# Side-chain replacements in a minibinder against 2-C-methyl-D-erythritol 2,4-cyclodiphosphate synthase

The target is bacterial 2-C-methyl-D-erythritol 2,4-cyclodiphosphate synthase.

Target sequence: MAEQRIGLGFDVHPLAVEARPLFLGGARFDEVNGLAGHSDGDAVCHALADALLGAAGLGDVGELFPEDDPKTAGIPGLELLSRTVAKVRVKGLAPVSADVTIVAERPAISPRREEIRRHLAAALGVTAERVSVKATRPEGLGLSGDGAACIAIAVVSEP

Starting binder: HDSKKDKEKKKRFRKRINAYIEAAKDKIEKLKNMKGNGEQIAQAIKKLQDLIDIFYEQLRENQ

Here is the predicted structure of the unmutated complex.
């Protein structure tokens, strides 16, 4: 009987002070400044990676991608996610599904939801139907924001 | 002034935390509707409930 394991990830990034591009789930947004962090600040990819690691019992993103390690400094969020999936597969597990909710006042996520869904599904090695992407605005106004957060669940199992 | 700016900052913070709580509750409902390994589902729900408890504590500290 295949063993399903479920993990949770939650990541919050404030807006960067310096000008930089914004990435959420691998999608680039040009209408707002990017998030703070030593990587590209992709809160979606980070939360999902944590969920996968938790499901697989492999620790967390900080252990695998330390901020002070030059080998992992500045890597794109989708690359971090892909490397995480590779480590899950080494343990004999594979991603099955994911459900992420992006919390951001800006930018508008809904027009890019399918792009994000496709990026995440490709990184997980699953079909897009296995990935759910939701978004919500805390204030509902879309006028300003303090950054972005993501809460994710991931399911892994033996192939 | 500073007092008005502080009230607006707290209001935005509370709205963010409430959005996190609602997102976590939505994940719990998704998990309750899943078929499969009941022990893994229950453990994931417990972790989400623990996270929600943390969020409620943050609301209490920043009233």
């Amino acid at each position: 009987m295949a063993e399903q394991r479920i993990g949770l990830g939650f990541d919050v990034h404030p807006l960067a002070v310096e000008a930089r591009p914004l990435f959420l789930g691998g999608a680039r947004f040009d209408e707002v400044n990017g998030l703070a962090g030593h990587s590209d600040g992709d809160a979606v990819c980070h939360a999902l990676a944590d969920a996968l690691l938790g499901a697989a019992g492999l620790g967390d993103v900080g252990e695998l991608f330390p901020e002070d390690d030059p080998k992992t400094a500045g890597i794109p969020g989708l690359e971090l996610l892909s490397r995480t999936v590779a480590k899950v597969r080494v343990k004999g597990l594979a991603p099955v599904s994911a459900d992420v909710t992006i919390v951001a006042e800006r930018p508008a996520i809904s027009p890019r939801r399918e792009e994000i869904r496709r990026h995440l599904a490709a990184a997980l090695g699953v079909t897009a139907e296995r990935v759910s992407v939701k978004a919500t605005r805390p204030e509902g106004l879309g006028l300003s924001g303090d950054g972005a957060a993501c809460i994710a669940i991931a399911v892994v199992s033996e192939p | 002034h500073d007092s008005k700016k502080d009230k607006e900052k707290k209001k935005r913070f509370r709205k963010r935390i409430n959005a996190y709580i609602e997102a976590a509750k939505d994940k719990i409902e998704k998990l309750k509707n899943m078929k499969g390994n009941g022990e893994q589902i229950a453990q994931a729900i417990k972790k989400l409930q623990d996270l929600i408890d943390i969020f409620y504590e943050q609301l209490r500290e920043n009233q």

All structures and outcomes described here are computed predictions that no experiment has checked.

Mutant 1. Ala19Gln/Gln40Arg alters both binder helices. Ala19, in the first, rests on target Pro138, while Gln40, in the second, lies against target Arg5 and Ile6 and hydrogen-bonds to the Ile6 backbone. The mutant is predicted to bind far worse than the starting design, which remains the current lead. No reliable binding arrangement emerges. Crowding at Pro138 or repulsion from Arg5 could be responsible.

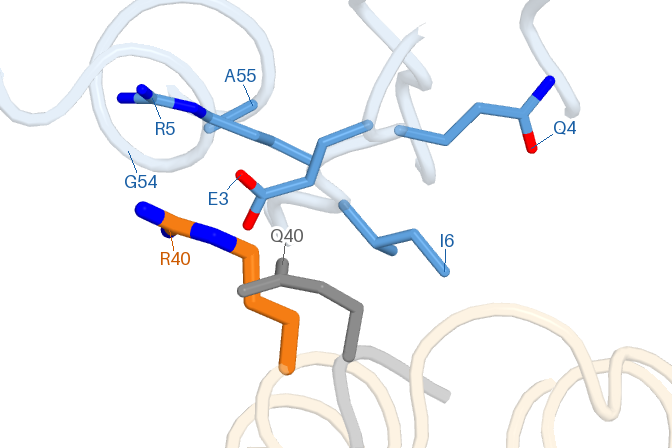
Gln40Arg near target Arg5, Ile6 and Ala55, with the old side chain gray, the new one orange and target residues blue. The close-ups each come from a single predicted structure, whose polar contacts are dashed; a bond that most other predictions lack is treated as absent in the text.

Mutant 2. Lys30Glu reverses the charge of a first-helix residue that forms a salt bridge with target Asp99. This is predicted to impair binding severely, and the binder cannot be placed with confidence. The likely cause is that an attraction becomes a repulsion between carboxylates.

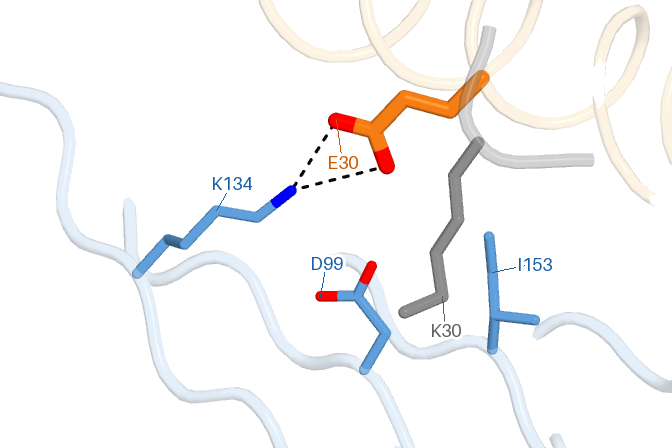
Lys30Glu beside target Asp99, Lys134 and Ile153.

Mutant 3. Met34Val/Leu48Val shortens two hydrophobic binder residues: Met34, in the connecting loop, grazes target Ile6 and Val155, and Leu48, in the second helix, leans on target Leu8. The pair is predicted to bind more weakly. Val48 still reaches Leu8, but Val34 only brushes target Gln4, and binder Gln40 loses its contact with Arg5 and its hydrogen bond to Ile6. Either shorter side chain might loosen the fit.

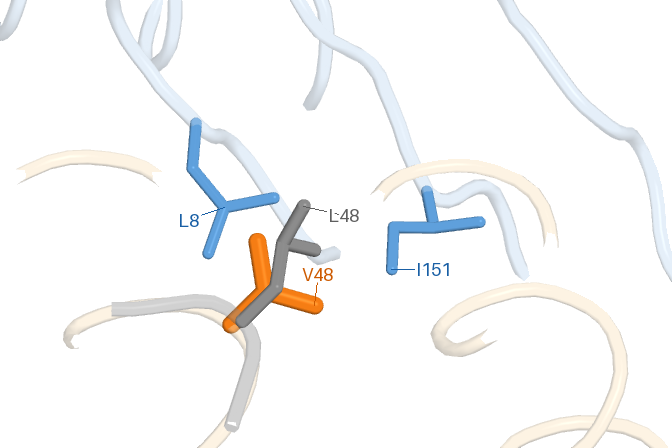
Leu48Val with target Leu8 and Ile151.

Mutant 4. Leu48Pro replaces the same helical leucine next to target Leu8. The mutant is predicted to bind far more weakly, with no dependable model of the complex. Proline lacks the backbone hydrogen-bond donor that a helix needs, so it probably distorts the second helix.

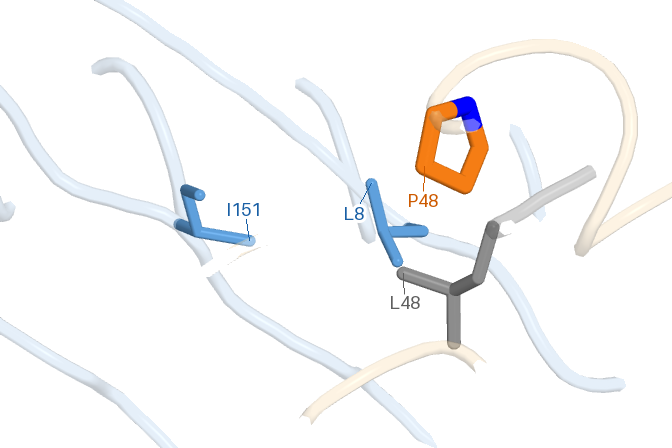
Leu48Pro with target Leu8 and Ile151.

Mutant 5. Arg12His/Ala23Met changes the first helix where Arg12 meets target Glu139 and Ala23 meets target Thr101. Together the replacements are predicted to diminish binding sharply, leaving the binder's position uncertain. Methionine may be too long for the space around alanine, though losing arginine near an acidic target loop could matter as much.

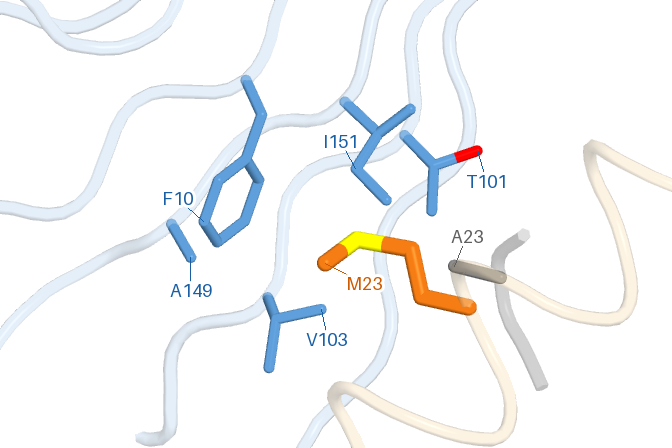
Ala23Met among target Thr101, Val103 and Ile151.

Mutant 6. Phe55Tyr adds a hydroxyl to the second-helix ring that sits against target Phe10. It is predicted to improve binding, and the mutant becomes the current lead. Tyr55 keeps the Phe10 contact. Farther away, binder Met34 settles onto target Ile6 and Ile153, and binder Asn37 onto target Glu3, while binder Tyr20, Ala23 and Lys27 ease away from target Phe10, Thr101 and Val100, respectively. The gain may come from a shift that seats the loop better.

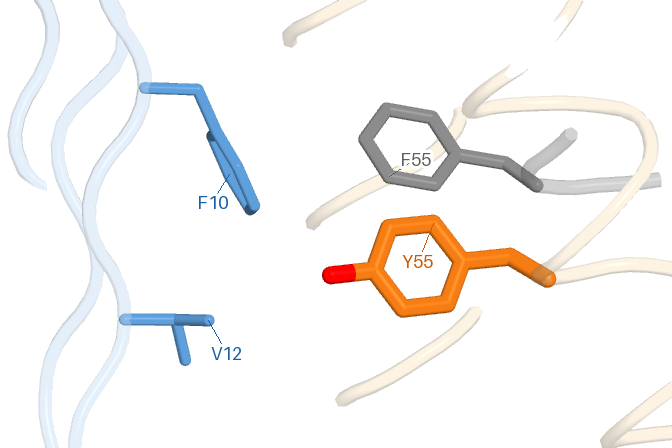
Phe55Tyr beside target Phe10 and Val12.

Mutant 7. Lys15Ala/Ala24Met trims one first-helix side chain and extends another. In the current lead, Lys15 touches target Glu139 and Ala24 scarcely reaches target Ile151. The mutant is predicted to bind more tightly, so both replacements join Phe55Tyr in the current lead. Ala15 rests on target Pro138, and Met24 spans target Phe10 and Ile151. Filling that hydrophobic space is a plausible explanation, but neither replacement is tested alone.

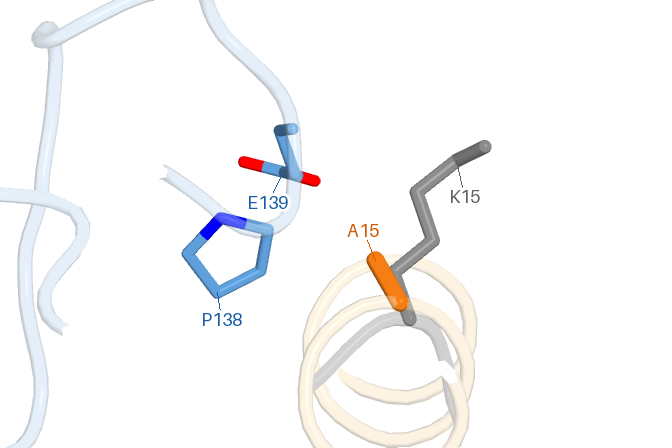
Lys15Ala next to target Pro138 and Glu139.

Mutant 8. Ser3Thr/Ala23Val changes binder Ser3, which has no lasting target contact near the chain's start, and Ala23, which now only skims target Thr101, Val103 and Ile151. Predicted binding is about the same, and neither replacement is kept. Val23 presses against Thr101 and Ile151, but binder Met24, Lys27 and Leu51 lose packing with target Ile151, Asp99 and Phe10, respectively. Gains and losses appear to cancel.

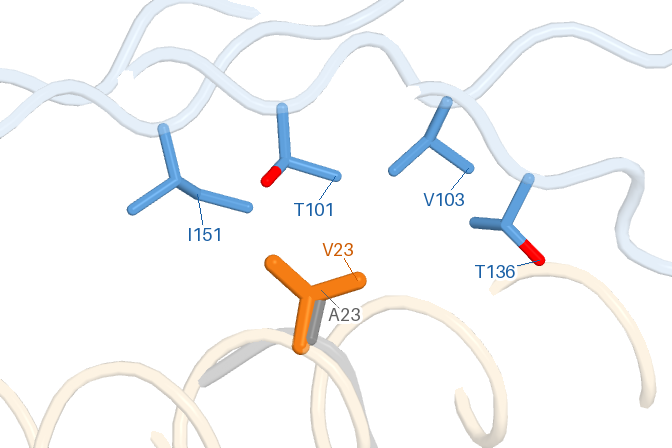
Ala23Val, from the double mutant, with target Thr101, Val103 and Ile151.

Mutant 9. Ala23Val alone enlarges that same loosely fitting alanine. The mutant is predicted to bind about as well as the current lead, which stands. Valine again meets target Thr101 and Ile151, while binder Lys27 and Leu51 lose the same packing as before. A small branched side chain seems to fit here without net benefit.

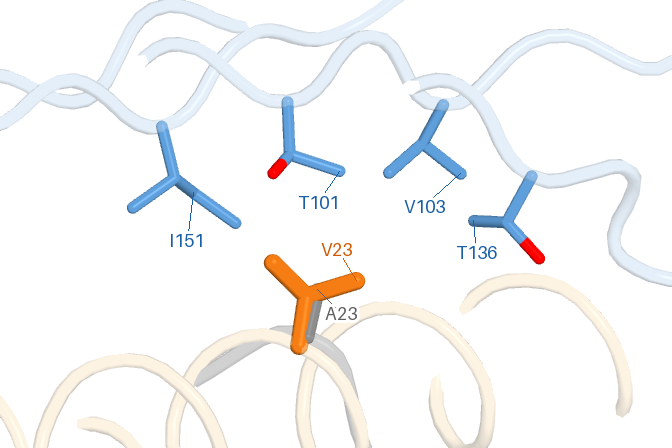
Ala23Val alone, with target Thr101, Val103 and Ile151.

Mutant 10. Tyr20Ile/Lys47Arg replaces a first-helix tyrosine covering target Val12, Val103 and Ala149, and a second-helix lysine lying along target Leu8. Predicted binding hardly changes, so the pair is set aside. Ile20 trades Val12 for target Phe10, and Arg47 adds a hydrogen bond to the Leu8 backbone. The patch beneath binder position 20 apparently accepts aliphatic as well as aromatic side chains.

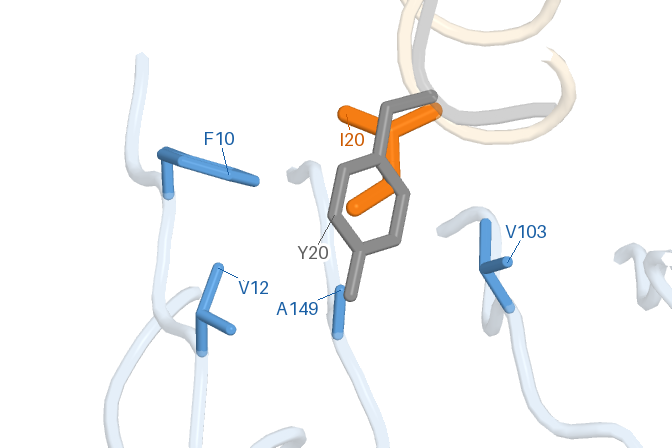
Tyr20Ile among target Phe10, Val12, Val103 and Ala149.

Mutant 11. Gly36Val adds a side chain to the binder's loop, where glycine lightly touches target Gln4 and Ile6. It is predicted to impair binding greatly. Val36 contacts Gln4, but binder Met34 comes off target Ile6 and Ile153, and binder Asn37 no longer lies against target Glu3. Glycine may permit a backbone turn that positions both neighbours.

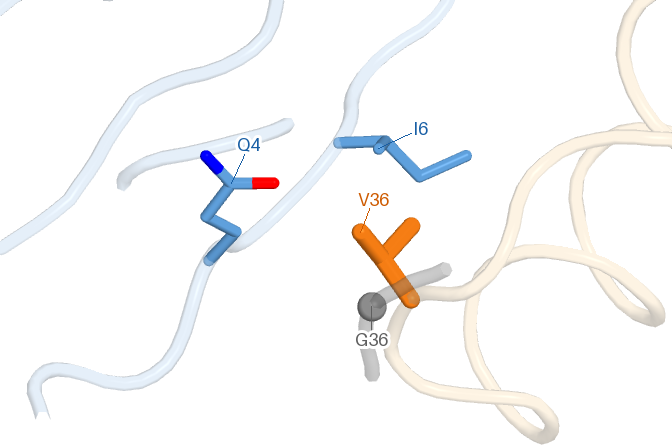
Gly36Val near target Gln4 and Ile6.

Mutant 12. Asn33Ser alters the end of the first helix, where asparagine makes no persistent target contact. Binding is predicted to stay much the same, and the current lead is retained. Serine also stays clear of the target, which probably explains why this polar swap matters little.

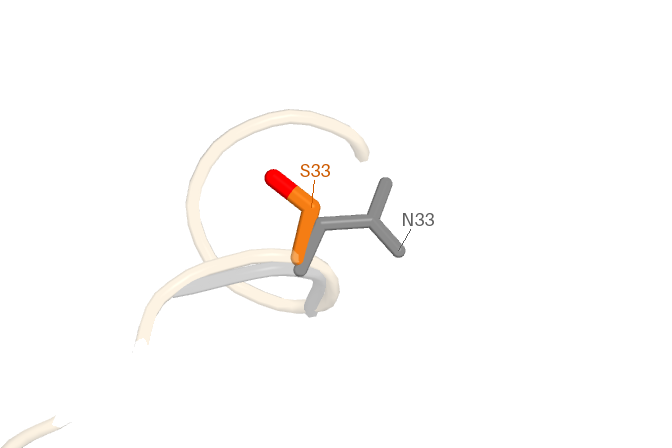
Asn33Ser, with no target residue near enough to show.

Mutant 13. Arg16Met/Lys47Arg replaces the first-helix arginine that forms a salt bridge with target Asp146, along with the lysine beside target Leu8. The mutant is predicted to bind about equally well and is not carried forward. Met16 lies on target Pro138, and Arg47 again hydrogen-bonds to the Leu8 backbone. The salt bridge may be dispensable, or the new contacts may offset its loss.

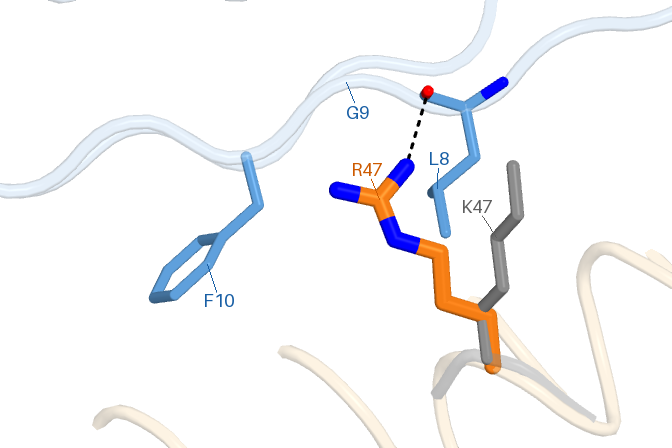
Lys47Arg alongside target Leu8, Gly9 and Phe10.

Mutant 14. Tyr55Thr exchanges the binder's ring against target Phe10 for a short polar side chain. The mutant is predicted to bind much worse. Thr55 makes no stable target contact, binder Met24 also leaves Phe10, and binder Arg12 moves from target Glu139 to Leu141. Phenylalanine and tyrosine both reach Phe10, suggesting that a large ring holds this region together.

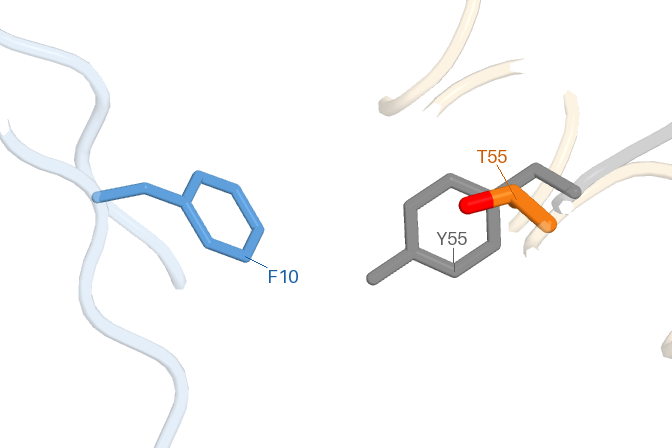
Tyr55Thr with target Phe10.

Mutant 15. Gly36Phe puts an aromatic residue in place of the loop glycine near target Gln4 and Ile6. This is predicted to diminish binding markedly. Phe36 contacts both, yet binder Met34 loses target Ile153, and binder Asn37 loses its packing against target Glu3 and its backbone hydrogen bond to Gln4. As with valine, added contact seems a poor trade for the loop's shape.

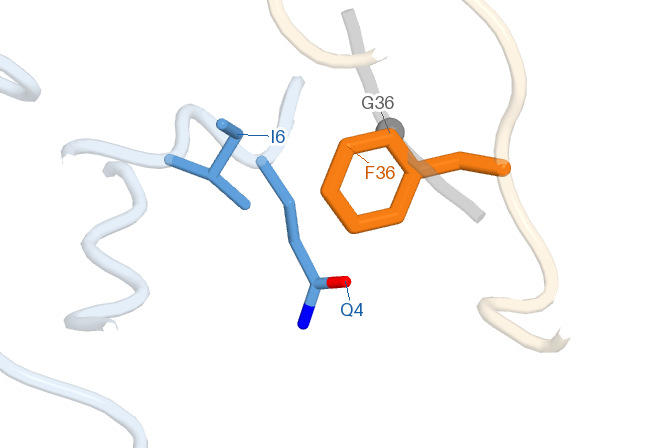
Gly36Phe near target Gln4 and Ile6.

Mutant 16. Tyr20Ile/Ala23Val combines replacements one helical turn apart, where tyrosine covers target Val12, Val103 and Ala149 and alanine skims target Thr101, Val103 and Ile151. Predicted binding is essentially unchanged, and the current lead stays. Ile20 and Val23 repeat their earlier contacts, binder Arg12 gains a salt bridge with target Asp146, and binder Lys27 loses packing with target Asp99. Contacts seem to be redistributed without a better overall fit.

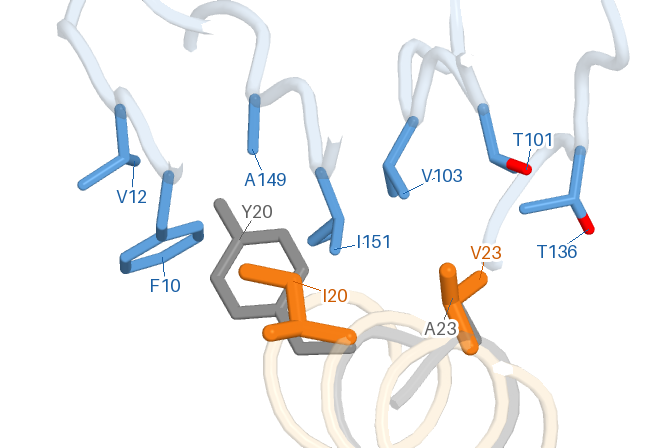
Tyr20Ile/Ala23Val facing target Phe10, Thr101, Val103, Ala149 and Ile151.

Mutant 17. Lys27Leu replaces a first-helix lysine with several target partners: it lies across Ile151 and Ile153, forms a salt bridge with Asp99 and hydrogen-bonds to Thr101, close to the like charge of Lys134. The mutant is predicted to bind far more weakly. Leu27 keeps only the isoleucine contacts, binder Lys30 and Met34 leave Ile153, and binder Leu51 leaves target Phe10. A purely hydrophobic side chain probably leaves polar target groups unsatisfied.

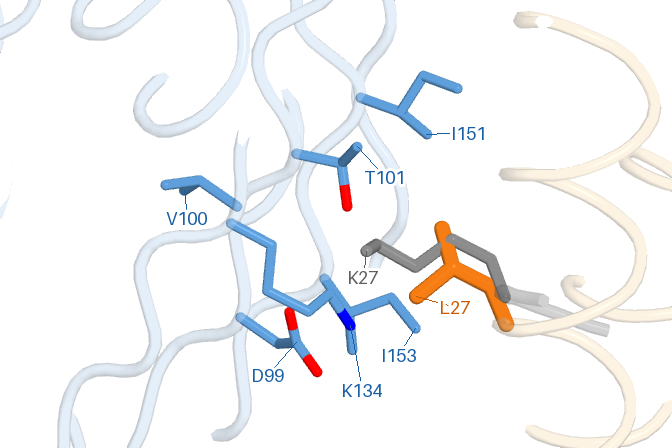
Lys27Leu among target Asp99, Thr101, Lys134, Ile151 and Ile153.

Mutant 18. Lys27Asn puts a neutral amide in place of the same lysine, the partner of target Asp99 and Thr101. The mutant is predicted to bind about as tightly as the current lead and is not adopted. Asn27 lacks the salt bridge but retains the Thr101 hydrogen bond and the isoleucine contacts. Binder Asp26 pairs with target Lys134 and binder Gln40 meets target Ile6, while binder Arg12 and Ala15 slip off target Glu139 and Pro138. The contrast with leucine suggests that hydrogen bonding matters more here than charge.

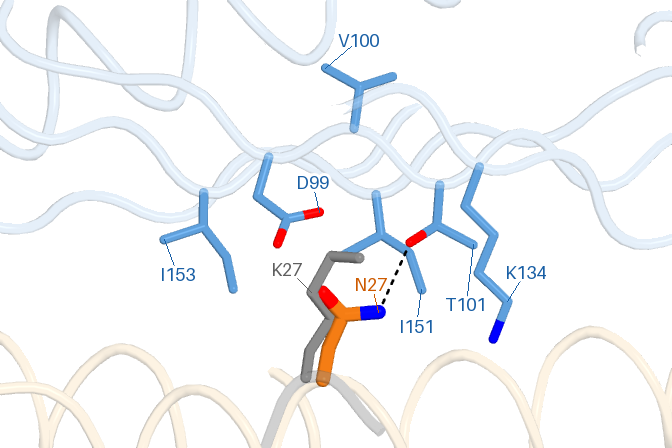
Lys27Asn among target Asp99, Thr101, Lys134, Ile151 and Ile153.

The best design overall is mutant 7, which carries Lys15Ala/Ala24Met/Phe55Tyr. It is predicted to bind better than the starting design, through a confidently modelled interface.

Final binder: HDSKKDKEKKKRFRARINAYIEAMKDKIEKLKNMKGNGEQIAQAIKKLQDLIDIYYEQLRENQ

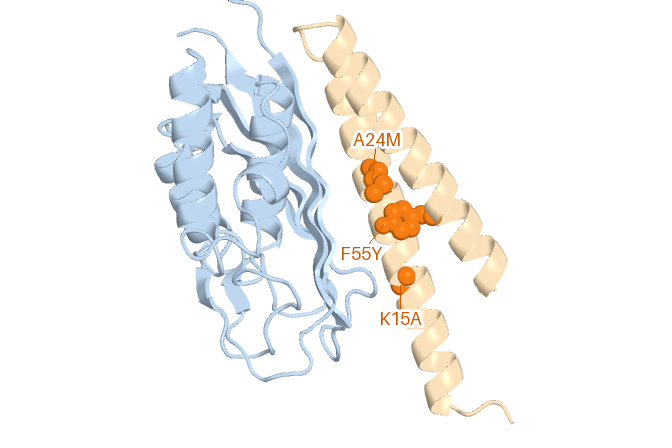
The final complex, with the target pale blue, the binder pale orange and the Lys15Ala/Ala24Met/Phe55Tyr side chains as orange spheres.

The predictions favor a binder that covers the hydrophobic face of the target's strands. Target Phe10 calls for an aromatic ring at binder position 55, preferably tyrosine, supported by Leu51 and Met24, although Met24 is favored only as tested together with Ala15. Binder Leu48 covers target Leu8, position 20 takes tyrosine or isoleucine, and position 23 accepts alanine or valine.

Among polar contacts, the predictions favor a hydrogen-bonding side chain at binder position 27 for target Thr101, and lysine at 30 for target Asp99. In the binder's loop, Gly36 appears to let Met34 reach target Ile6 and Ile153, and Asn37 reach target Glu3 and Gln4. The changes to avoid in the binder are an acid at 30, a nonpolar residue at 27, bulk at 36, proline at 48 and a short side chain at 55. Ala19Gln/Gln40Arg, Arg12His/Ala23Met and Met34Val/Leu48Val are also disfavored, though only as pairs.